# A minibinder against a YHS domain-containing protein

The binder covers a mixed surface on a YHS domain-containing protein from Rhodocytophaga aerolata: exposed helices, neighbouring strands and loops rich in acidic side chains, and a stretch near the C-terminus. Every structure and binding change here is computed, not measured.

Target sequence: MERKLAILVADLAGYTALTEAHGSFSAAQIVDKYLQIVNNSLTGSSRLVERVGDEVVIIAEIARDLVETALRLRQLANEENNFLAIHAGIHIGDLLERNGSFFGTAINLASRIASISKGGQILCSASIIKEVAEASNIEFTCLGEVSFKNLRTKIELFEIKAEPHLLPPHIDPVCRMLVLPNQAIHCQHEGKMYYFCSGECQTLFVSSPKDFASAHEDETIGS

Starting binder, a helical chain of 65 residues: MKEERLRRKAEEHARYFRPFARRARAEGKTDEQVAAMKADQLFRDGLLQNEEQVEIMREAYREIL

A model of the two together, with the target as the first chain:
């Protein structure tokens, strides 16, 4: 039976860079922690229904439950030692449930929204705004309309803003790990500040700063 | 649909992995070697669940990196 559900697609931003920079001993810890964080983020009617690669699909009958799950997921990831930022996309659309599996183009749209989000960013379509507008605690920033391949209409996207009283962590441009603001090793390159988890990452950065800076330039800038 | 999502994930991975891929190629590795090495690593790490997913990611990396 087809029904309208809120859909969250989330994944880790930078896993492949982390393993190149710090080797394989971190990989098992990251995978295990990721699944724990995902499971611990589920609130209300939210439930994990699929995992493909490091991408998880979470659904909920109540859109507010899904948005709260997304916020908790980001919070738990940002608080975890030696971890990566998540990025996520949220959409409401029709899904067919059969034998415990969910089908529909709405999951692909949520995945496409997630794929254009930056580390630490949660994006959603306008359909989410209509369902949670009465919830006064959640702020959204309009990002404008985006076209997606093989979709006739443009989709208006919004960012779910971070909590105003929490400073976002820095992201190491080499390994993509979250870096605490007060303990960051840093340097300046072309007028911008870059923060590192370690001297090894700083050394790699300064050996090829253009390569690492270009991938990072749309992430958290300045503080 | 899972295949399409894995290919999009490969595009995101390439954004952050490409500097390391350039270094590997400067050391003499081919695009195919780099793609295979990264896909195999994801399988060993538990992010890919079977050889079908490994092949999808390997092909995607070869096209993108």
């Amino acid at each position: 039976m087809e029904r309208k559900l809120a859909i969250l697609v989330a994944d880790l931003a930078g896993y492949t860079a982390l393993t190149e920079a710090h080797g394989s001993f971190s990989a098992a810890q990251i995978v295990d922690k990721y699944l724990q964080i995902v499971n611990n983020s589920l609130t209300g009617s939210s439930r994990l229904v699929e995992r493909v690669g490091d991408e998880v699909v979470i659904i909920a009958e109540i859109a507010r439950d899904l948005v709260e799950t997304a916020l908790r997921l980001r919070q738990l990831a940002n608080e975890e030692n030696n971890f990566l930022a998540i990025h996520a996309g949220i959409h409401i659309g029709d899904l067919l449930e059969r034998n415990g599996s969910f089908f529909g183009t709405a999951i692909n749209l949520a995945s496409r929204i997630a794929s254009i989000s930056k580390g630490g960013q949660i994006l959603c379509s306008a359909s989410i705004i209509k369902e949670v507008a009465e919830a006064s605690n959640i702020e959204f920033t309009c990002l404008g309309e985006v076209s997606f391949k093989n979709l006739r209409t443009k989709i208006e996207l919004f960012e779910i803003k971070a909590e105003p009283h929490l400073l976002p962590p820095h992201i190491d441009p080499v390994c993509r790990m979250l870096v605490l603001p007060n303990q960051a090793i840093h340097c300046q390159h072309e007028g911008k500040m870059y923060y590192f988890c370690s001297g090894e990452c700083q050394t790699l950065f300064v050996s090829s700063p253009k390569d690492f800076a270009s991938a990072h330039e749309d992430e958290t800038i300045g503080s | 649909m899972k295949e399409e999502r894995l290919r999009r994930k490969a595009e995101e991975h390439a954004r952050y992995f490409r500097p390391f891929a350039r270094r590997a190629r400067a050391e003499g590795k081919t695009d195919e070697q780099v793609a295979a090495m990264k896909a195999d690593q994801l399988f060993r790490d538990g992010l890919l669940q079977n050889e079908e997913q490994v092949e999808i990611m390997r092909e995607a990396y070869r096209e993108i990196l």

Each step alters the incumbent, the best design so far, and is compared with it. Substituted residues always belong to the binder, and the partners they touch to the target.

## Step 1: lysine 38 to arginine, leucine 47 to histidine

Lys38, on helix 2, hydrogen-bonds to target Thr16 and Thr19 and pairs with Glu20. Leu47, in a loop, rests against Tyr15, Val31 and Asp54. The variant's predicted grip is looser than before.

Arginine keeps the salt bridge but loses the hydrogen bonds, and the more polar histidine leaves Val31. Either could be responsible.

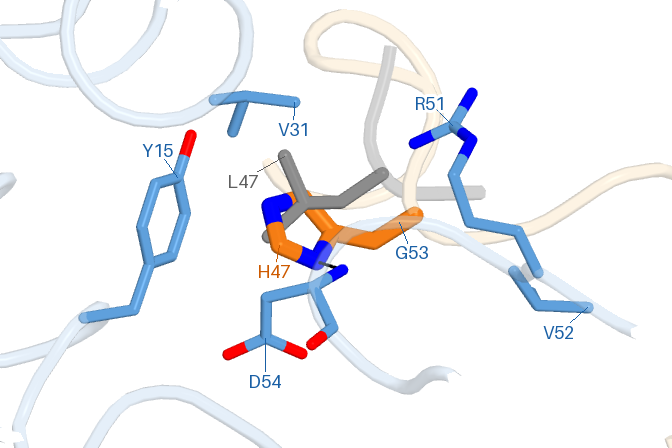
Leucine 47 to histidine near target Tyr15, Val31 and Asp54, with the old side chain gray, the new one orange and target residues blue. Throughout, dashed lines are the polar contacts of just the one model drawn; some don't hold up in repeat predictions, and the text doesn't count them.

## Step 2: phenylalanine 20 to histidine

Phe20, on helix 1, lies against target Ala17, Glu20 and Phe212. The computed call on this substitution is neutral, so the incumbent stays.

Histidine keeps those partners and hydrogen-bonds to the Val174 backbone. Another flat ring apparently serves equally well.

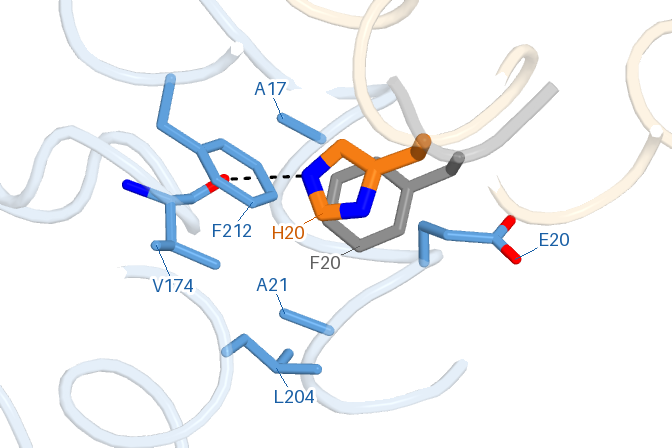
Phenylalanine 20 to histidine among target Ala17, Glu20, Val174 and Phe212.

## Step 3: arginine 8 to histidine, lysine 9 to phenylalanine

Arg8 hydrogen-bonds to target Asn108 and Ser111, while Lys9 forms salt bridges with Asp11 and Asp54. Against the incumbent, the predicted outcome is a large loss.

The binder finds no reliable placement. A greasy ring between carboxylates is a plausible cause, though histidine also lacks arginine's reach.

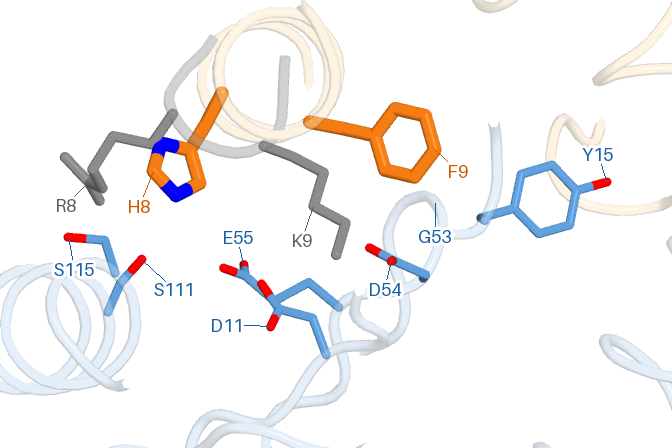
Arginine 8 to histidine and lysine 9 to phenylalanine near target Asp11, Asp54 and Ser111.

## Step 4: lysine 2 to glutamine, glutamate 4 to leucine

Lys2 pairs with target Glu50 and touches Val52; Glu4 pairs with Arg112. Modelled recognition of the target is intact but no better, and the incumbent stands.

Gln2 only grazes Val52, and Leu4 has no lasting partner. Salt bridges at this end of the helix seem dispensable, perhaps because water competes for them.

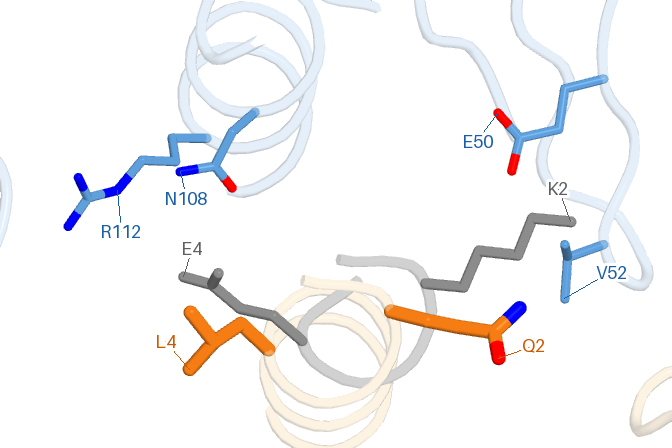
Lysine 2 to glutamine and glutamate 4 to leucine near target Glu50, Val52 and Arg112.

## Step 5: phenylalanine 20 to leucine

Phe20 presents its ring to target Ala17, Glu20 and Phe212. With leucine, the predicted grip loosens.

Leucine touches the same residues, so contacts alone do not explain this. Since histidine is tolerated, a flat shape may matter more than hydrophobicity.

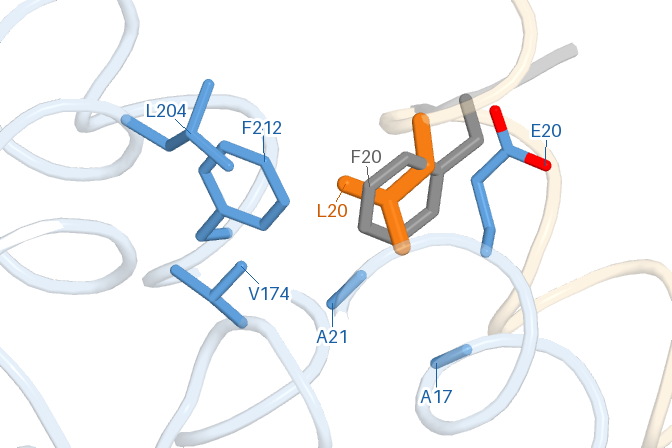
Phenylalanine 20 to leucine beside target Ala17, Glu20 and Phe212.

## Step 6: arginine 15 to methionine, aspartate 45 to methionine

Arg15 brushes target Ala215, Asp218 and Glu219, and Asp45 hydrogen-bonds to Tyr15. The variant's computed hold is weaker than before.

Met15 drops out of contact, while Met45 trades Tyr15 for Thr19, Ser24 and Ala27. The missing hydrogen bond may be the cost, or the charge removed near an acidic tail.

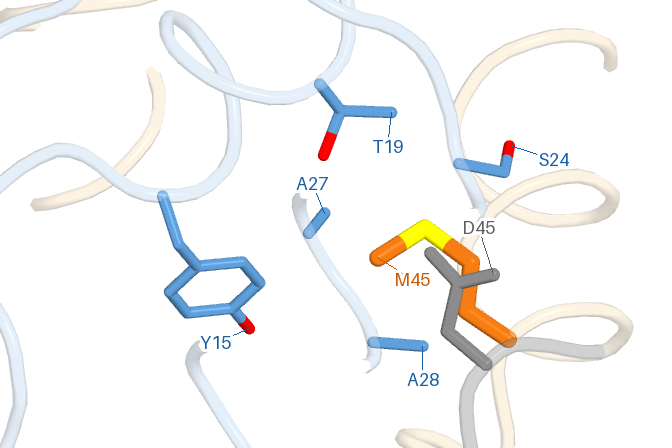
Aspartate 45 to methionine near target Tyr15, Thr19, Ser24 and Ala27.

## Step 7: lysine 9 to asparagine

Lys9 bridges target Asp11 and Asp54. The predicted effect on binding is neutral, and lysine stays.

Asn9 hydrogen-bonds to Asp54, as does binder His13 now. Neutral donors can apparently stand in for the charge.

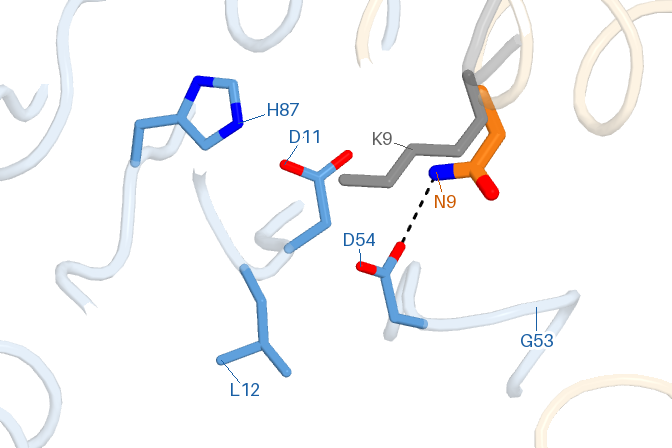
Lysine 9 to asparagine near target Asp11 and Asp54.

## Step 8: leucine 6 to glutamate, glutamate 12 to leucine, phenylalanine 20 to leucine, glutamine 49 to phenylalanine

Leu6 covers target Val52, Glu12 hydrogen-bonds to His87, Phe20 meets Phe212, and Gln49 skims Arg51. The computed outcome is a heavy loss.

No convincing complex emerges. Leu20 is already unfavorable alone, and Glu6 probably adds trouble by putting charge on a hydrophobic contact.

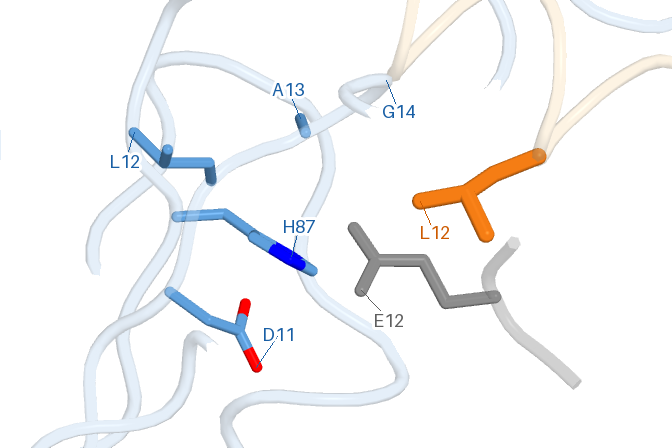
Glutamate 12 to leucine near target Asp11 and His87, with the variant laid onto the earlier design's pose.

## Step 9: phenylalanine 17 to isoleucine, leucine 48 to asparagine

Phe17 leans on target Thr16 and Glu20; Leu48 has no consistent target partner. Predicted recognition is poorer.

Ile17 keeps both partners and Asn48 gains none, but binder His13 loses its backbone hydrogen bond to Thr16. The effect may be indirect, through the binder's own packing.

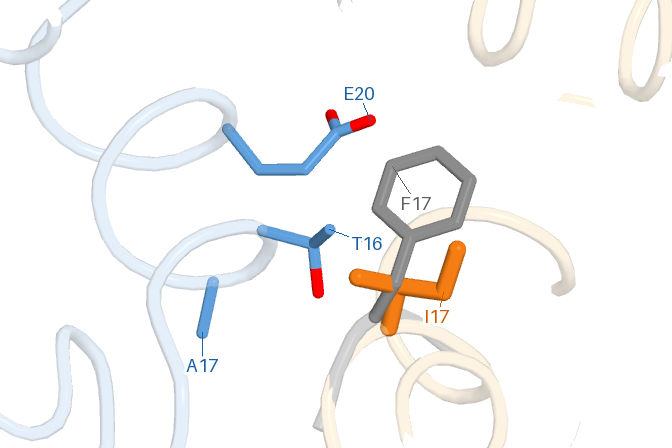
Phenylalanine 17 to isoleucine beside target Thr16 and Glu20.

## Step 10: leucine 6 to phenylalanine, phenylalanine 20 to tyrosine, glutamine 41 to proline, leucine 47 to valine

Leu6 touches target Val52, Phe20 meets Phe212, Gln41 hydrogen-bonds to Thr19, and Leu47 sits against Tyr15 and Val31. The modelled grip loosens sharply.

The docking becomes uncertain. Proline, lacking a backbone NH, may disrupt helix 2, but the other substitutions could contribute.

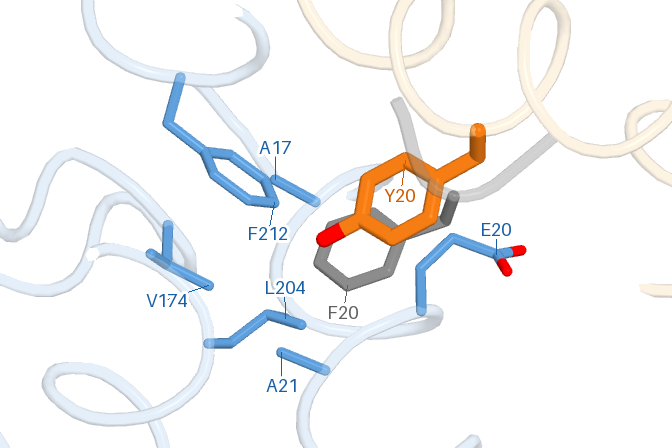
Phenylalanine 20 to tyrosine near target Ala17, Glu20 and Phe212.

## Step 11: phenylalanine 17 to serine, arginine 23 to tyrosine, lysine 38 to asparagine, glutamine 49 to threonine

Phe17 and Lys38 both engage target Thr16 and Glu20, while Arg23 grazes the region around Ser207 and Gln49 skims Arg51. The predicted grip is no tighter or looser than before, so nothing is kept.

Ser17 and Asn38 retain only faint contact and Thr49 none, while Tyr23 hydrogen-bonds to Ser207. Either that compensates, or Phe17 and Lys38 matter less than their contacts suggest.

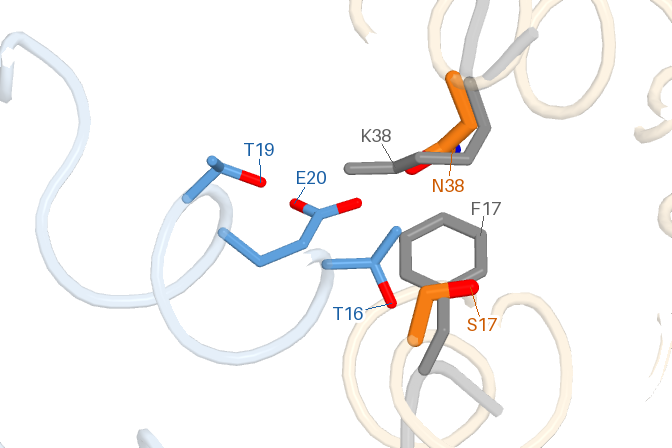
Lysine 38 to asparagine and phenylalanine 17 to serine near target Thr16, Thr19 and Glu20.

## Step 12: leucine 42 to phenylalanine, aspartate 45 to asparagine

Leu42 and Asp45 both lie against target Tyr15, the aspartate hydrogen-bonding to it. The computed call is favorable, and both substitutions enter the incumbent.

Phe42 spans Tyr15 and Thr16. Asn45 keeps the hydrogen bond that methionine gave up and touches Ser24 and Ala28, while the following binder loop adds hydrogen bonds to Arg51 and Gly53. Broader packing with polar pairing preserved probably helps, though neither substitution is tested alone.

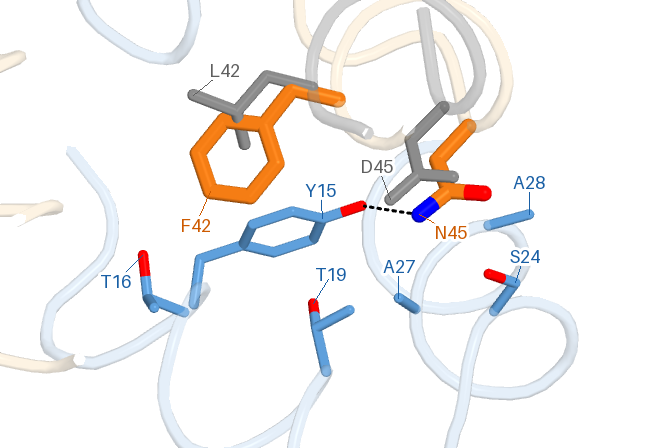
Leucine 42 to phenylalanine and aspartate 45 to asparagine near target Tyr15, Thr16, Ser24 and Ala28.

## Step 13: glutamate 12 to glutamine

Glu12 hydrogen-bonds to target His87 but sits close to the like charge of Asp11. The predicted outcome is a gain, and glutamine carries forward.

Gln12 hydrogen-bonds to the Ser115 backbone instead, and binder Gln53 and Tyr61 now reach Val52 and Thr16, respectively. The amide likely relieves repulsion while keeping the side chain's size and polarity.

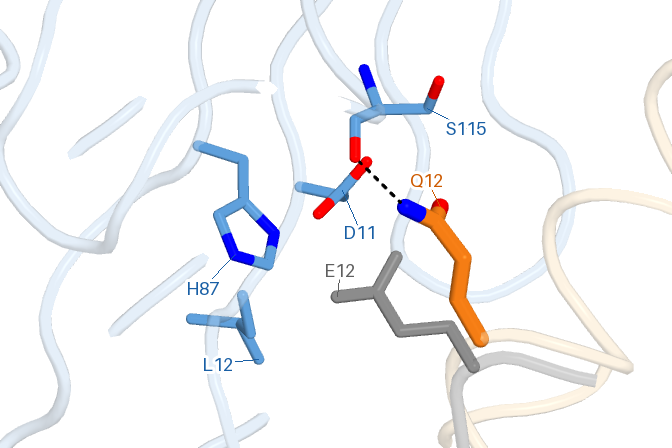
Glutamate 12 to glutamine among target Asp11, His87 and Ser115.

## Step 14: phenylalanine 20 to tyrosine, glutamine 53 to glutamate

Phe20 now contacts target Ala17, Glu20, Val174 and Phe212. Gln53, on helix 3, touches Val52 and hydrogen-bonds to the Gly53 backbone. Modelled recognition is much poorer.

Glu53 preserves its contacts, but Tyr20 keeps only Glu20, and binder His13 loses hydrogen bonds to Thr16 and Asp54. The added hydroxyl may not fit, displacing helix 1.

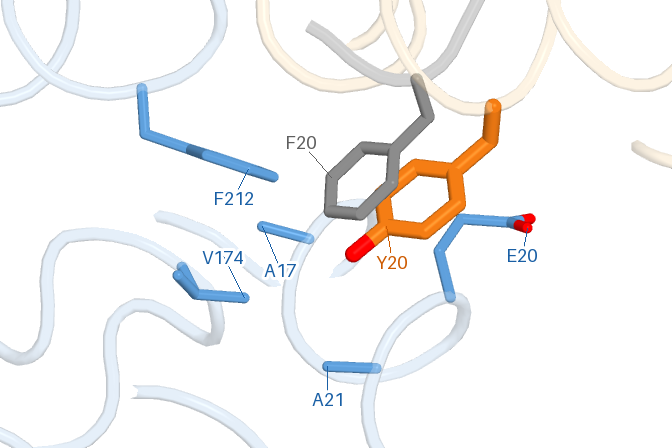
Phenylalanine 20 to tyrosine beside target Ala17, Glu20, Val174 and Phe212.

## Step 15: glutamate 11 to arginine, proline 19 to leucine, valine 34 to isoleucine, glutamine 53 to glutamate

Glu11 and Val34 make no sustained target contact. Pro19 rests on target Asp211 and Phe212, and Gln53 on Val52 and Gly53. The predicted grip tightens, and this variant becomes the incumbent.

Leu19 and Glu53 keep the same partners, Arg11 brushes Ser223, and Ile34 stays off the target. Binder Lys9 and His13 gain hydrogen bonds to Leu12 and Thr16, respectively. Removing proline may steady helix 1, but credit cannot be divided. Glu53 is tolerated here, which points to Tyr20 as the problem in step 14.

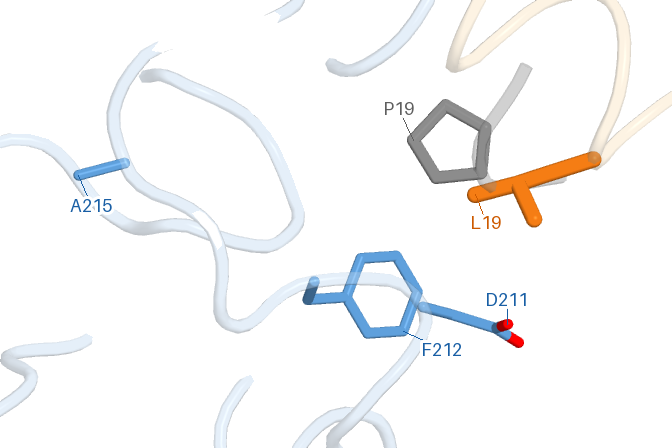
Proline 19 to leucine against target Asp211 and Phe212.

## Step 16: lysine 9 to leucine, arginine 11 to proline, phenylalanine 42 to histidine, leucine 47 to methionine

Lys9 pairs with target Asp11 and Asp54, Arg11 brushes Ser223, and Phe42 and Leu47 flank Tyr15. The variant's computed hold is far weaker than before.

No dependable arrangement is found. A mid-helix proline and a hydrophobe facing carboxylates are both suspects, as is altered packing around Tyr15.

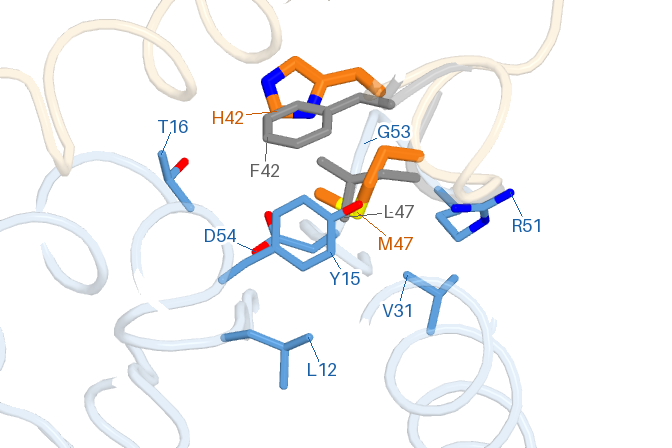
Leucine 47 to methionine and phenylalanine 42 to histidine around target Tyr15, Thr16 and Val31.

## Step 17: arginine 5 to asparagine, lysine 9 to glutamate, glutamate 53 to tyrosine, tyrosine 61 to alanine

Arg5 pairs with target Glu50 and Glu55, and Lys9 with Asp11 and Asp54. Glu53 meets Val52 and Gly53, and Tyr61 grazes Thr16. The predicted call is strongly unfavorable.

The binder's position is again unresolved. Removing one positive charge and reversing another plausibly turns attraction to this acidic patch into repulsion.

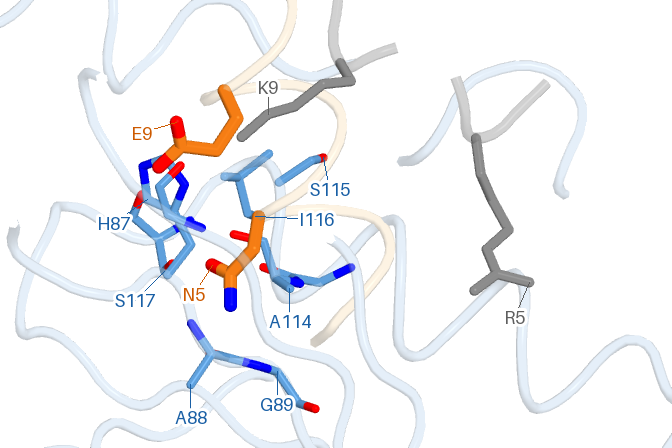
Arginine 5 to asparagine and lysine 9 to glutamate near target Leu12, His87 and Ser115, with the variant laid onto the earlier design's pose.

## The final design

The best design comes from step 15, with a confidently modelled interface and predicted binding far better than the start's. It carries Arg11, Gln12, Leu19, Ile34, Phe42, Asn45 and Glu53.

Final sequence: MKEERLRRKARQHARYFRLFARRARAEGKTDEQIAAMKADQFFRNGLLQNEEEVEIMREAYREIL

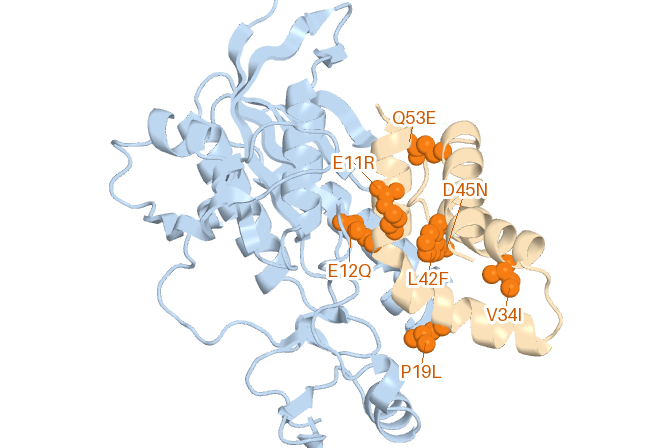
The final complex, target pale blue and binder pale orange, with side chains that differ from the start as orange spheres.

## What this target wants

The predictions favor positive or hydrogen-bond-donating side chains facing the target's acidic patch: arginine at binder position 5, lysine or asparagine at 9, and glutamine over glutamate at 12. Binder Arg8 and His13 supply further hydrogen bonds, while the salt bridges at 2 and 4 look optional.

Around target Tyr15, they favor phenylalanine at binder 42 together with asparagine at 45, and keeping leucine at 47. Near target Phe212, binder 20 does best with phenylalanine or histidine, and leucine suits 19.

Avoid leucine and probably tyrosine at binder 20. Hydrophobic or acidic residues at 9 and new prolines within helices also look risky, although they appear only alongside other substitutions.